The target is the EKC/KEOPS complex subunit CGI121 from Lipomycetaceae.

Target sequence: MASGLTLRLPQFPHSSVHIGLYTSVTNASMIRRELLSGNTRYSYAFVDPRCVLSLAHVLAAVYRALTDMEAGGMRTRTLSSEIVFAFGGTMNIADTLRRFGINDDSDSLLVVKVDTDQVERSNSVWDDLGEIVQGTSIPATDENIAPLTDVEIVRKNYKIQEGISLDDRSEATKVVSGAIALRGYL

Starting minibinder sequence: MKNLTEKEIEKVVKKAAKLQFEALQKIFKEMKNPEIRKEYKELLKKLKEKPDEEIVKKLIKLIKLKN

Predicted starting complex, target first:
């Protein structure tokens, strides 16, 4: 299942960003239960793709989480939970994790994992995720994200006025990326 | 359904970096302390020229002091 995306952000050259996209997911409730129990085997950012507009939107959240981690300003316990929290435009952690994270009935998942360079893996991140997620891996691309997006969920989550069109995905991405970057600062 | 090419990945990464930088510029416009504003502006200029994690850390520290 070699459909995942791996990249590096220029400001964080010692961190590898892994992004996976899964459909036909059948075990979301079990994954959510393991996350809530604190099982470290499940320490990934499991994001509801209905809330996601684009890869650039995902990377805005990753940028914010890494920025906060490196500056000593993380507000959650792990980088993975910080990435999910970073999607929100508010400082309310529990609300953000609920809105953007995995639900018991999720049938699609966007998964993010950031590995710093000092972490050595015995198996690829994709092999590890293949044991955790019961679903179909598809390429993490804007073309595969777009049909999963529910723009009205995005509007609600970011409190975007009803008169503002979200049809232009690039412009919508700019709006939500700004909310992510400016959260707590303006 | 095809994976992104190296060029396509680079384009997405550049777009994400640009959006982050624009947000840091918006924060600058809201800064009130002139000494902090001056230091922040100089760090933004350096960051625009070259990605640097240590510069980002310094910017965040200044954001916490902006008022």
């Amino acid at each position: 299942m070699a459909s995942g995306l791996t990249l590096r952000l220029p400001q964080f050259p010692h961190s590898s960003v892994h992004i996976g996209l899964y459909t036909s997911v059948t075990n979301a409730s079990m994954i959510r239960r393991e996350l809530l129990s604190g099982n470290t085997r499940y320490s990934y950012a499991f994001v509801d793709p209905r809330c996601v507009l684009s890869l650039a939107h995902v990377l805005a959240a990753v940028y914010r989480a890494l920025t906060d981690m490196e500056a000593g300003g993380m507000r959650t316990r792990t980088l993975s939970s910080e990435i999910v929290f970073a999607f929100g435009g508010t400082m309310n952690i529990a609300d953000t994790l609920r809105r953007f994270g995995i639900n018991d009935d999720s049938d699609s998942l966007l998964v993010v994992k950031v590995d710093t360079d000092q972490v050595e893996r015995s198996n690829s991140v994709w092999d590890d995720l293949g044991e955790i997620v019961q679903g179909t891996s598809i390429p993490a691309t804007d073309e595969n994200i777009a049909p999963l997006t529910d723009v009205e969920i995005v509007r609600k989550n970011y409190k975007i006025q009803e008169g503002i069109s979200l049809d232009d995905r690039s412009e919508a991405t700019k709006v939500v990326s700004g909310a992510i970057a400016l959260r707590g600062y303006l | 359904m095809k994976n992104l090419t190296e060029k396509e990945i680079e384009k997405v990464v550049k777009k994400a970096a640009k959006l982050q930088f624009e947000a840091l510029q918006k924060i600058f416009k809201e800064m009130k302390n002139p000494e902090i504003r001056k230091e922040y502006k100089e760090l933004l200029k350096k960051l625009k020229e070259k990605p640097d994690e240590e510069i980002v850390k310094k910017l965040i520290k200044l954001i916490k002091l902006k008022n």

All structures and binding effects described here are computed rather than measured, and would need confirming by experiment.

Lysine in place of the binder's Asn3, threonine in place of Leu47 and serine in place of Glu53 give a much worse predicted binder. Originally, Asn3 hydrogen-bonds to the backbone of target Ala2, Leu47 grazes target Gln11, and Glu53 rests on target Phe12 near the like-charged Glu70. The variant cannot be placed reliably, so any benefit from removing that repulsion is hidden.

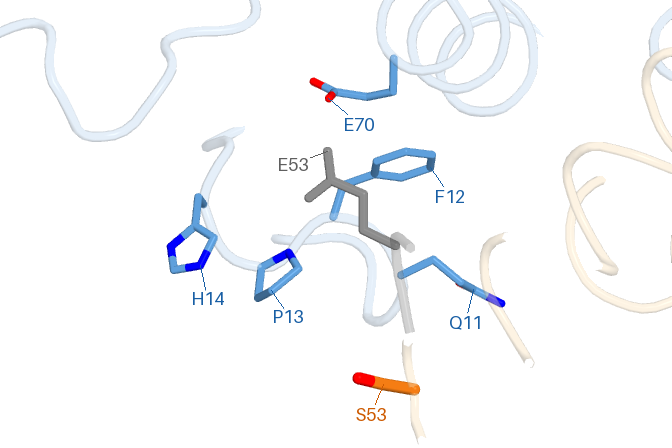
Serine in place of Glu53, overlaid on the earlier pose near target Phe12 and Glu70, with the old side chain gray, the new one orange and target residues blue. Each close-up shows one of several predicted models, with close polar atoms joined by dashes; the text counts only contacts that most of the models share.

The next design has glutamate in place of Lys2, methionine in place of Gln20 and isoleucine in place of Pro51. Predicted affinity falls sharply. Lys2 lies at the interface's edge, whereas Gln20 meets target Tyr63 and Pro51 meets target Pro10 and Gln11. With no dependable pose for the variant, the loss cannot be traced to one mutation.

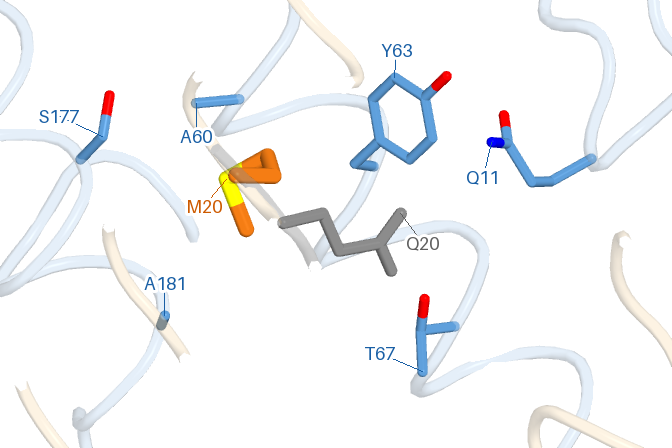
Methionine in place of Gln20, near target Tyr63 and Thr67.

The binder bearing leucine in place of Met1 and serine in place of both Lys2 and Ala23 is predicted to engage the target far less tightly than the working design, still the starting sequence. Met1 lies against target Ile138, Pro139 and Asn144, and Ala23 brushes target Ala181 and Leu182. Serine may suit that nonpolar patch poorly, but the new pose is too uncertain to tell.

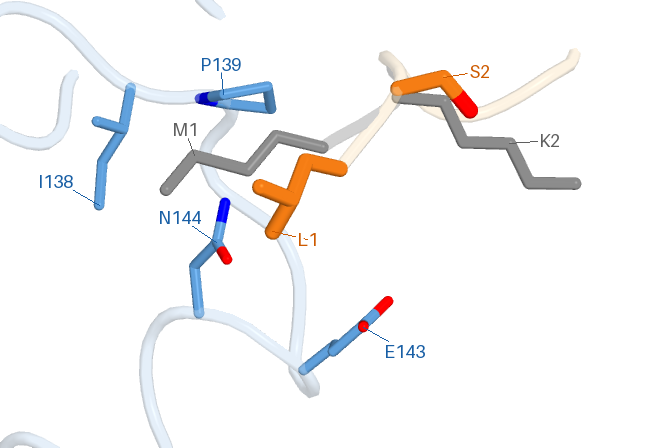
Leucine in place of Met1 and serine in place of Lys2, near target Ile138, Pro139 and Asn144.

Histidine in place of Gln20 and proline in place of Glu53 yield a much better predicted binder. On the first helix, His20 keeps glutamine's contact with target Tyr63, reaches target Arg64 and hydrogen-bonds to target Thr67, as suits a ring that is both flat and polar. At the start of the third helix, where proline is readily accommodated, Pro53 exchanges target Phe12 for Pro13 and removes a negative charge near target Glu70. Either mutation may contribute, and both enter the working design.

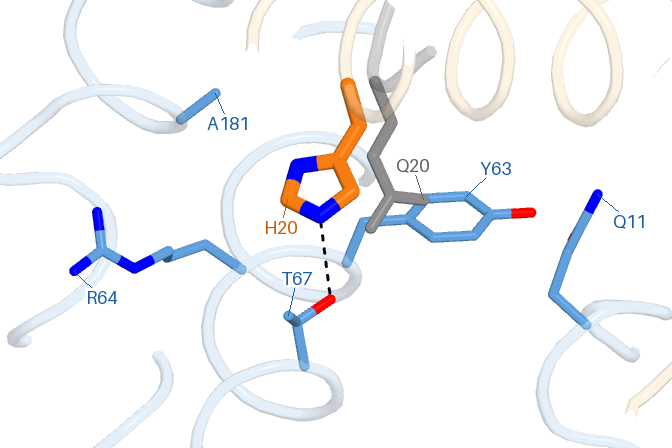
Histidine in place of Gln20, near target Tyr63, Arg64 and Thr67.

With glutamine in place of Ala16 and leucine in place of Lys26, predicted affinity worsens greatly. Both positions keep their target partners, Leu59 and Tyr63 for the first and Leu182 for the second. Nearby, however, binder Val12 loses target Leu59, Ala17 loses target Tyr63 and His20 loses target Arg64. A larger, polar residue at position 16 may disturb this close fit.

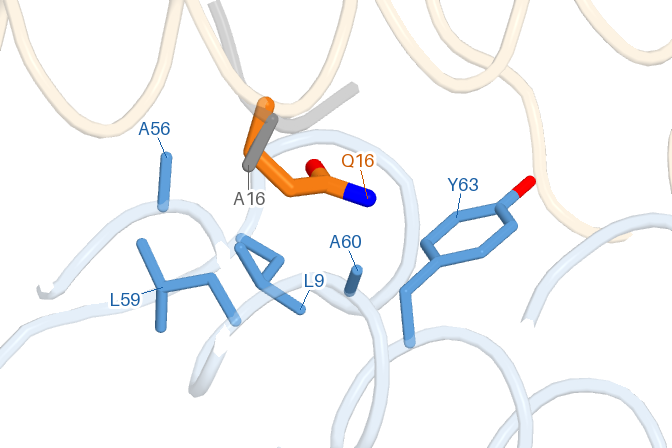
Glutamine in place of Ala16, near target Leu59 and Tyr63.

A design carrying isoleucine in place of Ala17 and leucine in place of Ile27 is expected to bind less tightly than the working design. Both residues gain partners: Ile17 adds target Pro10 to Tyr63, and Leu27 adds target Leu182 and Leu186 to Tyr185. Yet His20 loses target Arg64 and its hydrogen bond to Thr67, and binder Ala16 leaves target Tyr63. Bulk at position 17 may shift the helix.

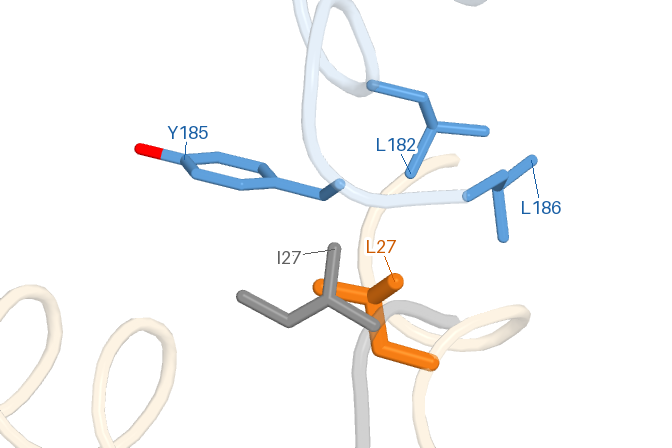
Leucine in place of Ile27, near target Leu182, Tyr185 and Leu186.

Methionine in place of Leu24 and asparagine in place of Pro53 make a far worse predicted binder. Leu24 rests against target Ala181, but methionine finds no lasting partner. Asn53 only skims the target loop around Pro13, where proline sits firmly, and His20 again loses its hydrogen bond. Both mutations appear to give up nonpolar contact.

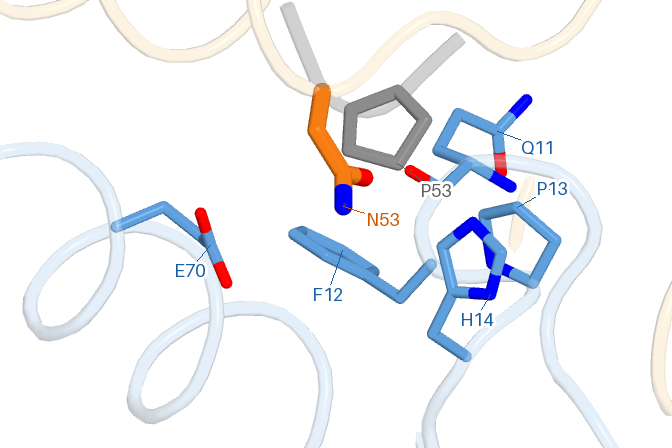
Asparagine in place of Pro53, with the old binder overlaid on the new pose, near target Phe12, Pro13 and Glu70.

Another design places alanine in place of Val12 and arginine in place of Lys57, and its computed affinity drops steeply. Valine spans target Leu55, Ala56 and Leu59, while alanine reaches only Leu55. Arg57 meets target Glu70, where lysine makes no steady contact in this comparison. The likelier cost is the underfilled hydrophobic patch at position 12.

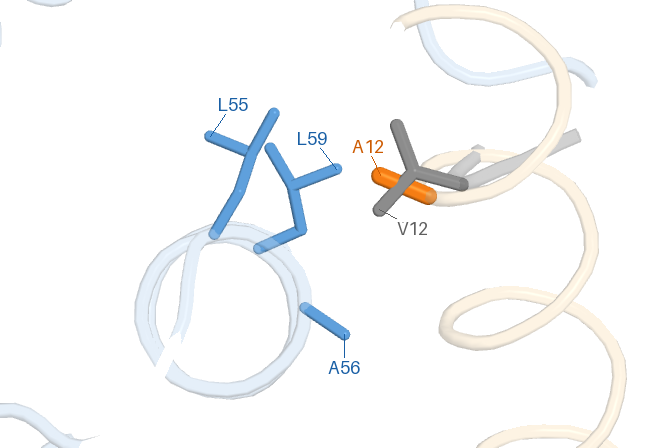
Alanine in place of Val12, near target Leu55, Ala56 and Leu59.

The binder with arginine in place of Lys26 and proline in place of Lys66 is predicted to hold the target less tightly than the working design. Arg26 keeps target Leu182 and adds Leu186, while Pro66 gives up a light touch on target Tyr185. These contacts do not readily explain the decline.

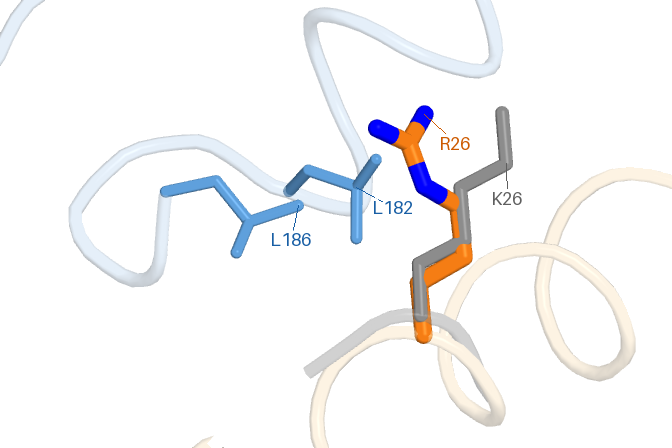
Arginine in place of Lys26, near target Leu182 and Leu186.

Tyrosine in place of Leu24 and leucine in place of Ile27 produce a better predicted binder. Leu27 again extends from target Tyr185 to Leu182 and Leu186, a hydrophobic cluster suited to its side chain. Tyr24 trades leucine's contact with target Ala181 for light touches on Thr67, Ala181 and Leu182, and His20 keeps its hydrogen bond. Since Leu27 also appears in a weaker design alongside Ile17, the accompanying mutation evidently matters. Tyr24 and Leu27 are carried forward.

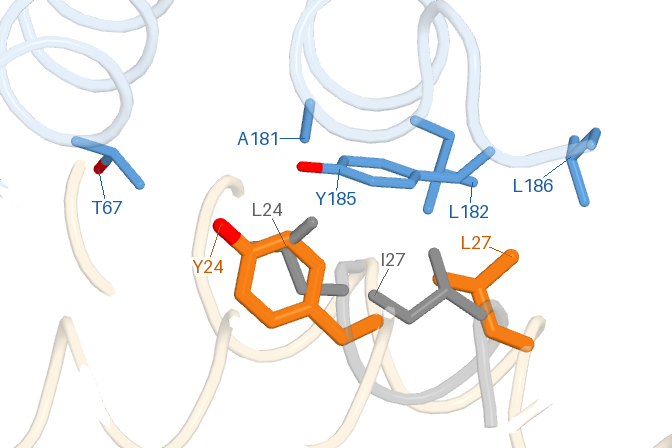
Leucine in place of Ile27 and tyrosine in place of Leu24, near target Ala181, Leu182, Tyr185 and Leu186.

Given histidine in place of Glu54 and methionine in place of Lys57, predicted affinity declines steeply. His54 removes a like charge near target Glu70 but makes no steady contact. Met57 touches target Glu70 and Ala71, yet cannot form the salt bridge that Lys57 makes with Glu70 in the working design. Losing that bridge, along with the His20 hydrogen bond, plausibly outweighs the relieved repulsion.

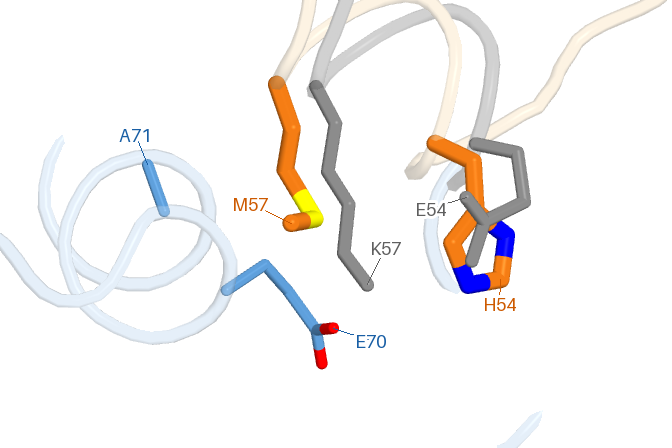
Methionine in place of Lys57 and histidine in place of Glu54, near target Glu70 and Ala71.

A binder bearing leucine in place of Val13 and glycine in place of Ala17 is expected to bind far less tightly than the working design. Val13 fits against target Leu7, Leu9 and Pro10, and Ala17 against target Tyr63. No trustworthy pose emerges, though leucine could crowd the first site, and glycine both removes a methyl group and tends to destabilize helices.

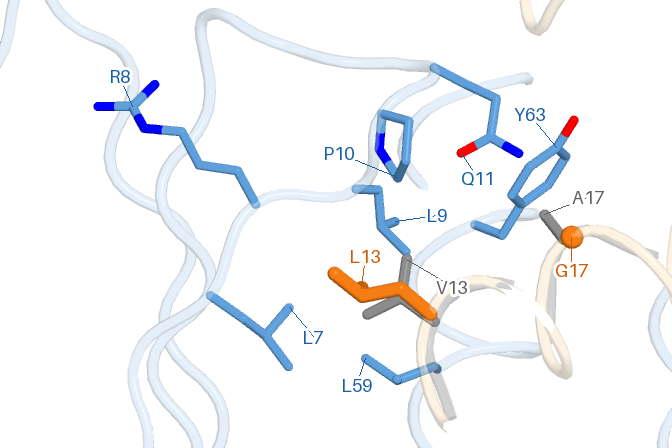
Leucine in place of Val13 and glycine in place of Ala17, near target Leu7, Leu9, Pro10 and Tyr63.

Lysine in place of His20, histidine in place of Ala23 and isoleucine in place of Lys57 give a much poorer predicted binder. The mutations remove the ring that hydrogen-bonds to target Thr67, enlarge a small residue facing target Leu182, and eliminate the charge paired with target Glu70. Any could be responsible, and the variant's placement is unresolved.

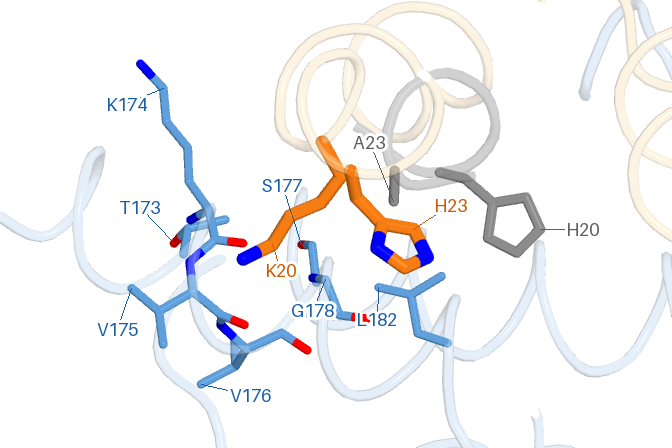
Lysine in place of His20 and histidine in place of Ala23, overlaid on the earlier pose near target Ser177, Gly178 and Leu182.

The next design has valine in place of Asn3, tryptophan in place of Ile9 and isoleucine in place of Pro51. Computed affinity is greatly reduced. Asn3 is peripheral, but Ile9 lies against Leu5 and Leu7 of a target strand, and Pro51 against target Pro10 and Gln11. Tryptophan may be too large, although this is the second design with Ile51 to lack a reliable pose.

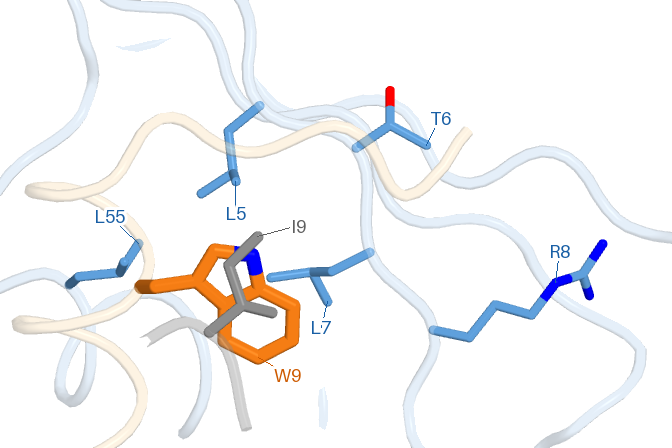
Tryptophan in place of Ile9, overlaid on the earlier pose near target Leu5, Leu7 and Leu55.

The binder carrying tyrosine in place of Val13 and isoleucine in place of Val56 is predicted to engage the target far more weakly than the working design. Both mutations enlarge valines already in contact, Val13 with target Leu7, Leu9 and Pro10, and Val56 with target Gln11, Phe12 and Thr67. The new pose is uncertain, but crowding would fit both this result and that with Leu13.

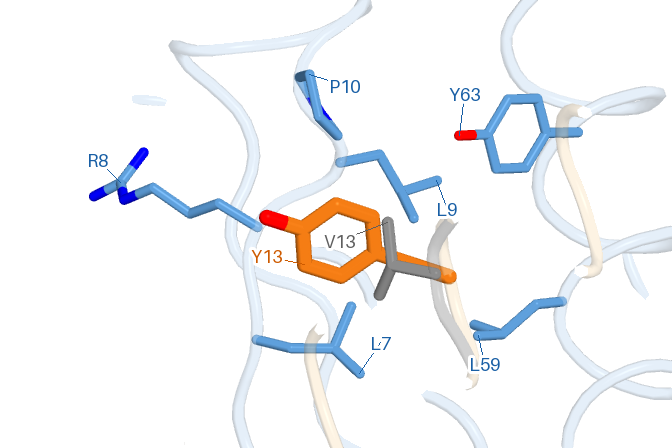
Tyrosine in place of Val13, near target Leu7, Leu9 and Pro10.

Asparagine in place of Asp52, arginine in place of Lys57 and valine in place of Ile60 make a better predicted binder. Asn52 lightly touches target Pro10 as well as Gln11, Arg57 preserves the salt bridge to target Glu70, and Val60 keeps target Ala71 while releasing Thr67. Binder Glu54 also no longer sits close to target Glu70, so reduced repulsion may help. No mutation can be credited alone, though the result suggests that Ala12 was the liability in the earlier design with Arg57. All three join the working design.

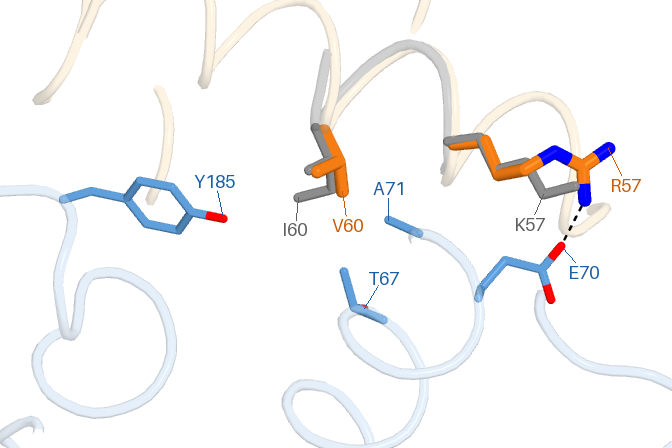
Valine in place of Ile60 and arginine in place of Lys57, near target Thr67, Glu70 and Ala71.

With methionine in place of Gln25 and phenylalanine in place of Tyr40, predicted affinity is about the same. Neither position makes steady contact with the target before or after. The His20 hydrogen bond disappears without evident cost, so it is unlikely to determine the outcome by itself. Neither mutation is retained.

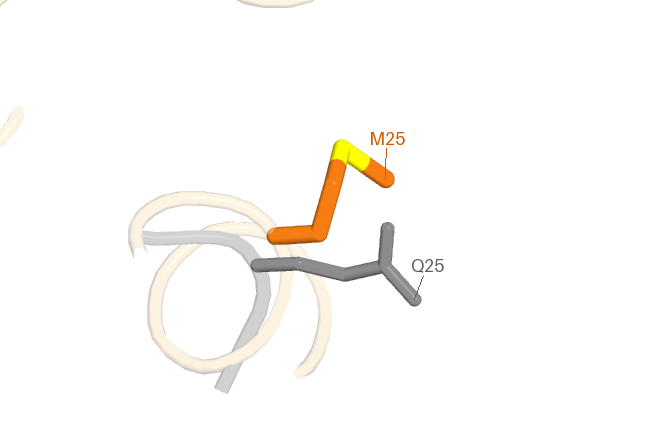
Methionine in place of Gln25, with no target residue close enough to be drawn.

The best design overall therefore carries His20, Tyr24, Leu27, Asn52, Pro53, Arg57 and Val60. It is predicted to bind far better than the starting sequence, with a confidently modelled interface.

Final sequence: MKNLTEKEIEKVVKKAAKLHFEAYQKLFKEMKNPEIRKEYKELLKKLKEKPNPEIVRKLVKLIKLKN

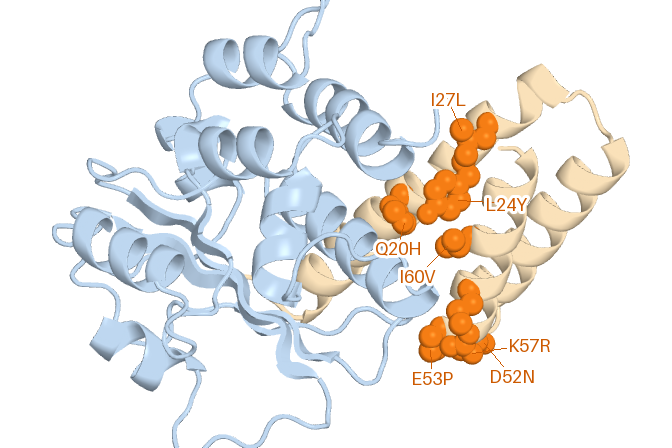
The whole final complex, with the target pale blue, the binder pale orange and side chains that differ from the start as orange spheres.

Against this target, the predictions favor a first helix with closely fitted nonpolar side chains: Ile9 and Val13 along the target segment from Leu5 to Pro10, Val12 against target Leu55, Ala56 and Leu59, and alanines 16 and 17 beside target Tyr63. Further along, they favor histidine at position 20, between target Tyr63, Arg64 and Thr67, then Ala23, Tyr24 and Leu27 across the hydrophobic surface from target Ala181 to Leu186. Beyond this helix, the preferred binder has prolines 51 and 53 against the target loop from Pro10 to Pro13, compact valines at 56 and 60, and a positive residue at 57 facing target Glu70.

The predictions disfavor enlarging positions 9, 13, 16 or 17, shrinking position 12, neutralizing position 57, and probably keeping acidic residues near target Glu70. Because every mutation is tested in combination, these preferences remain inferences about individual positions.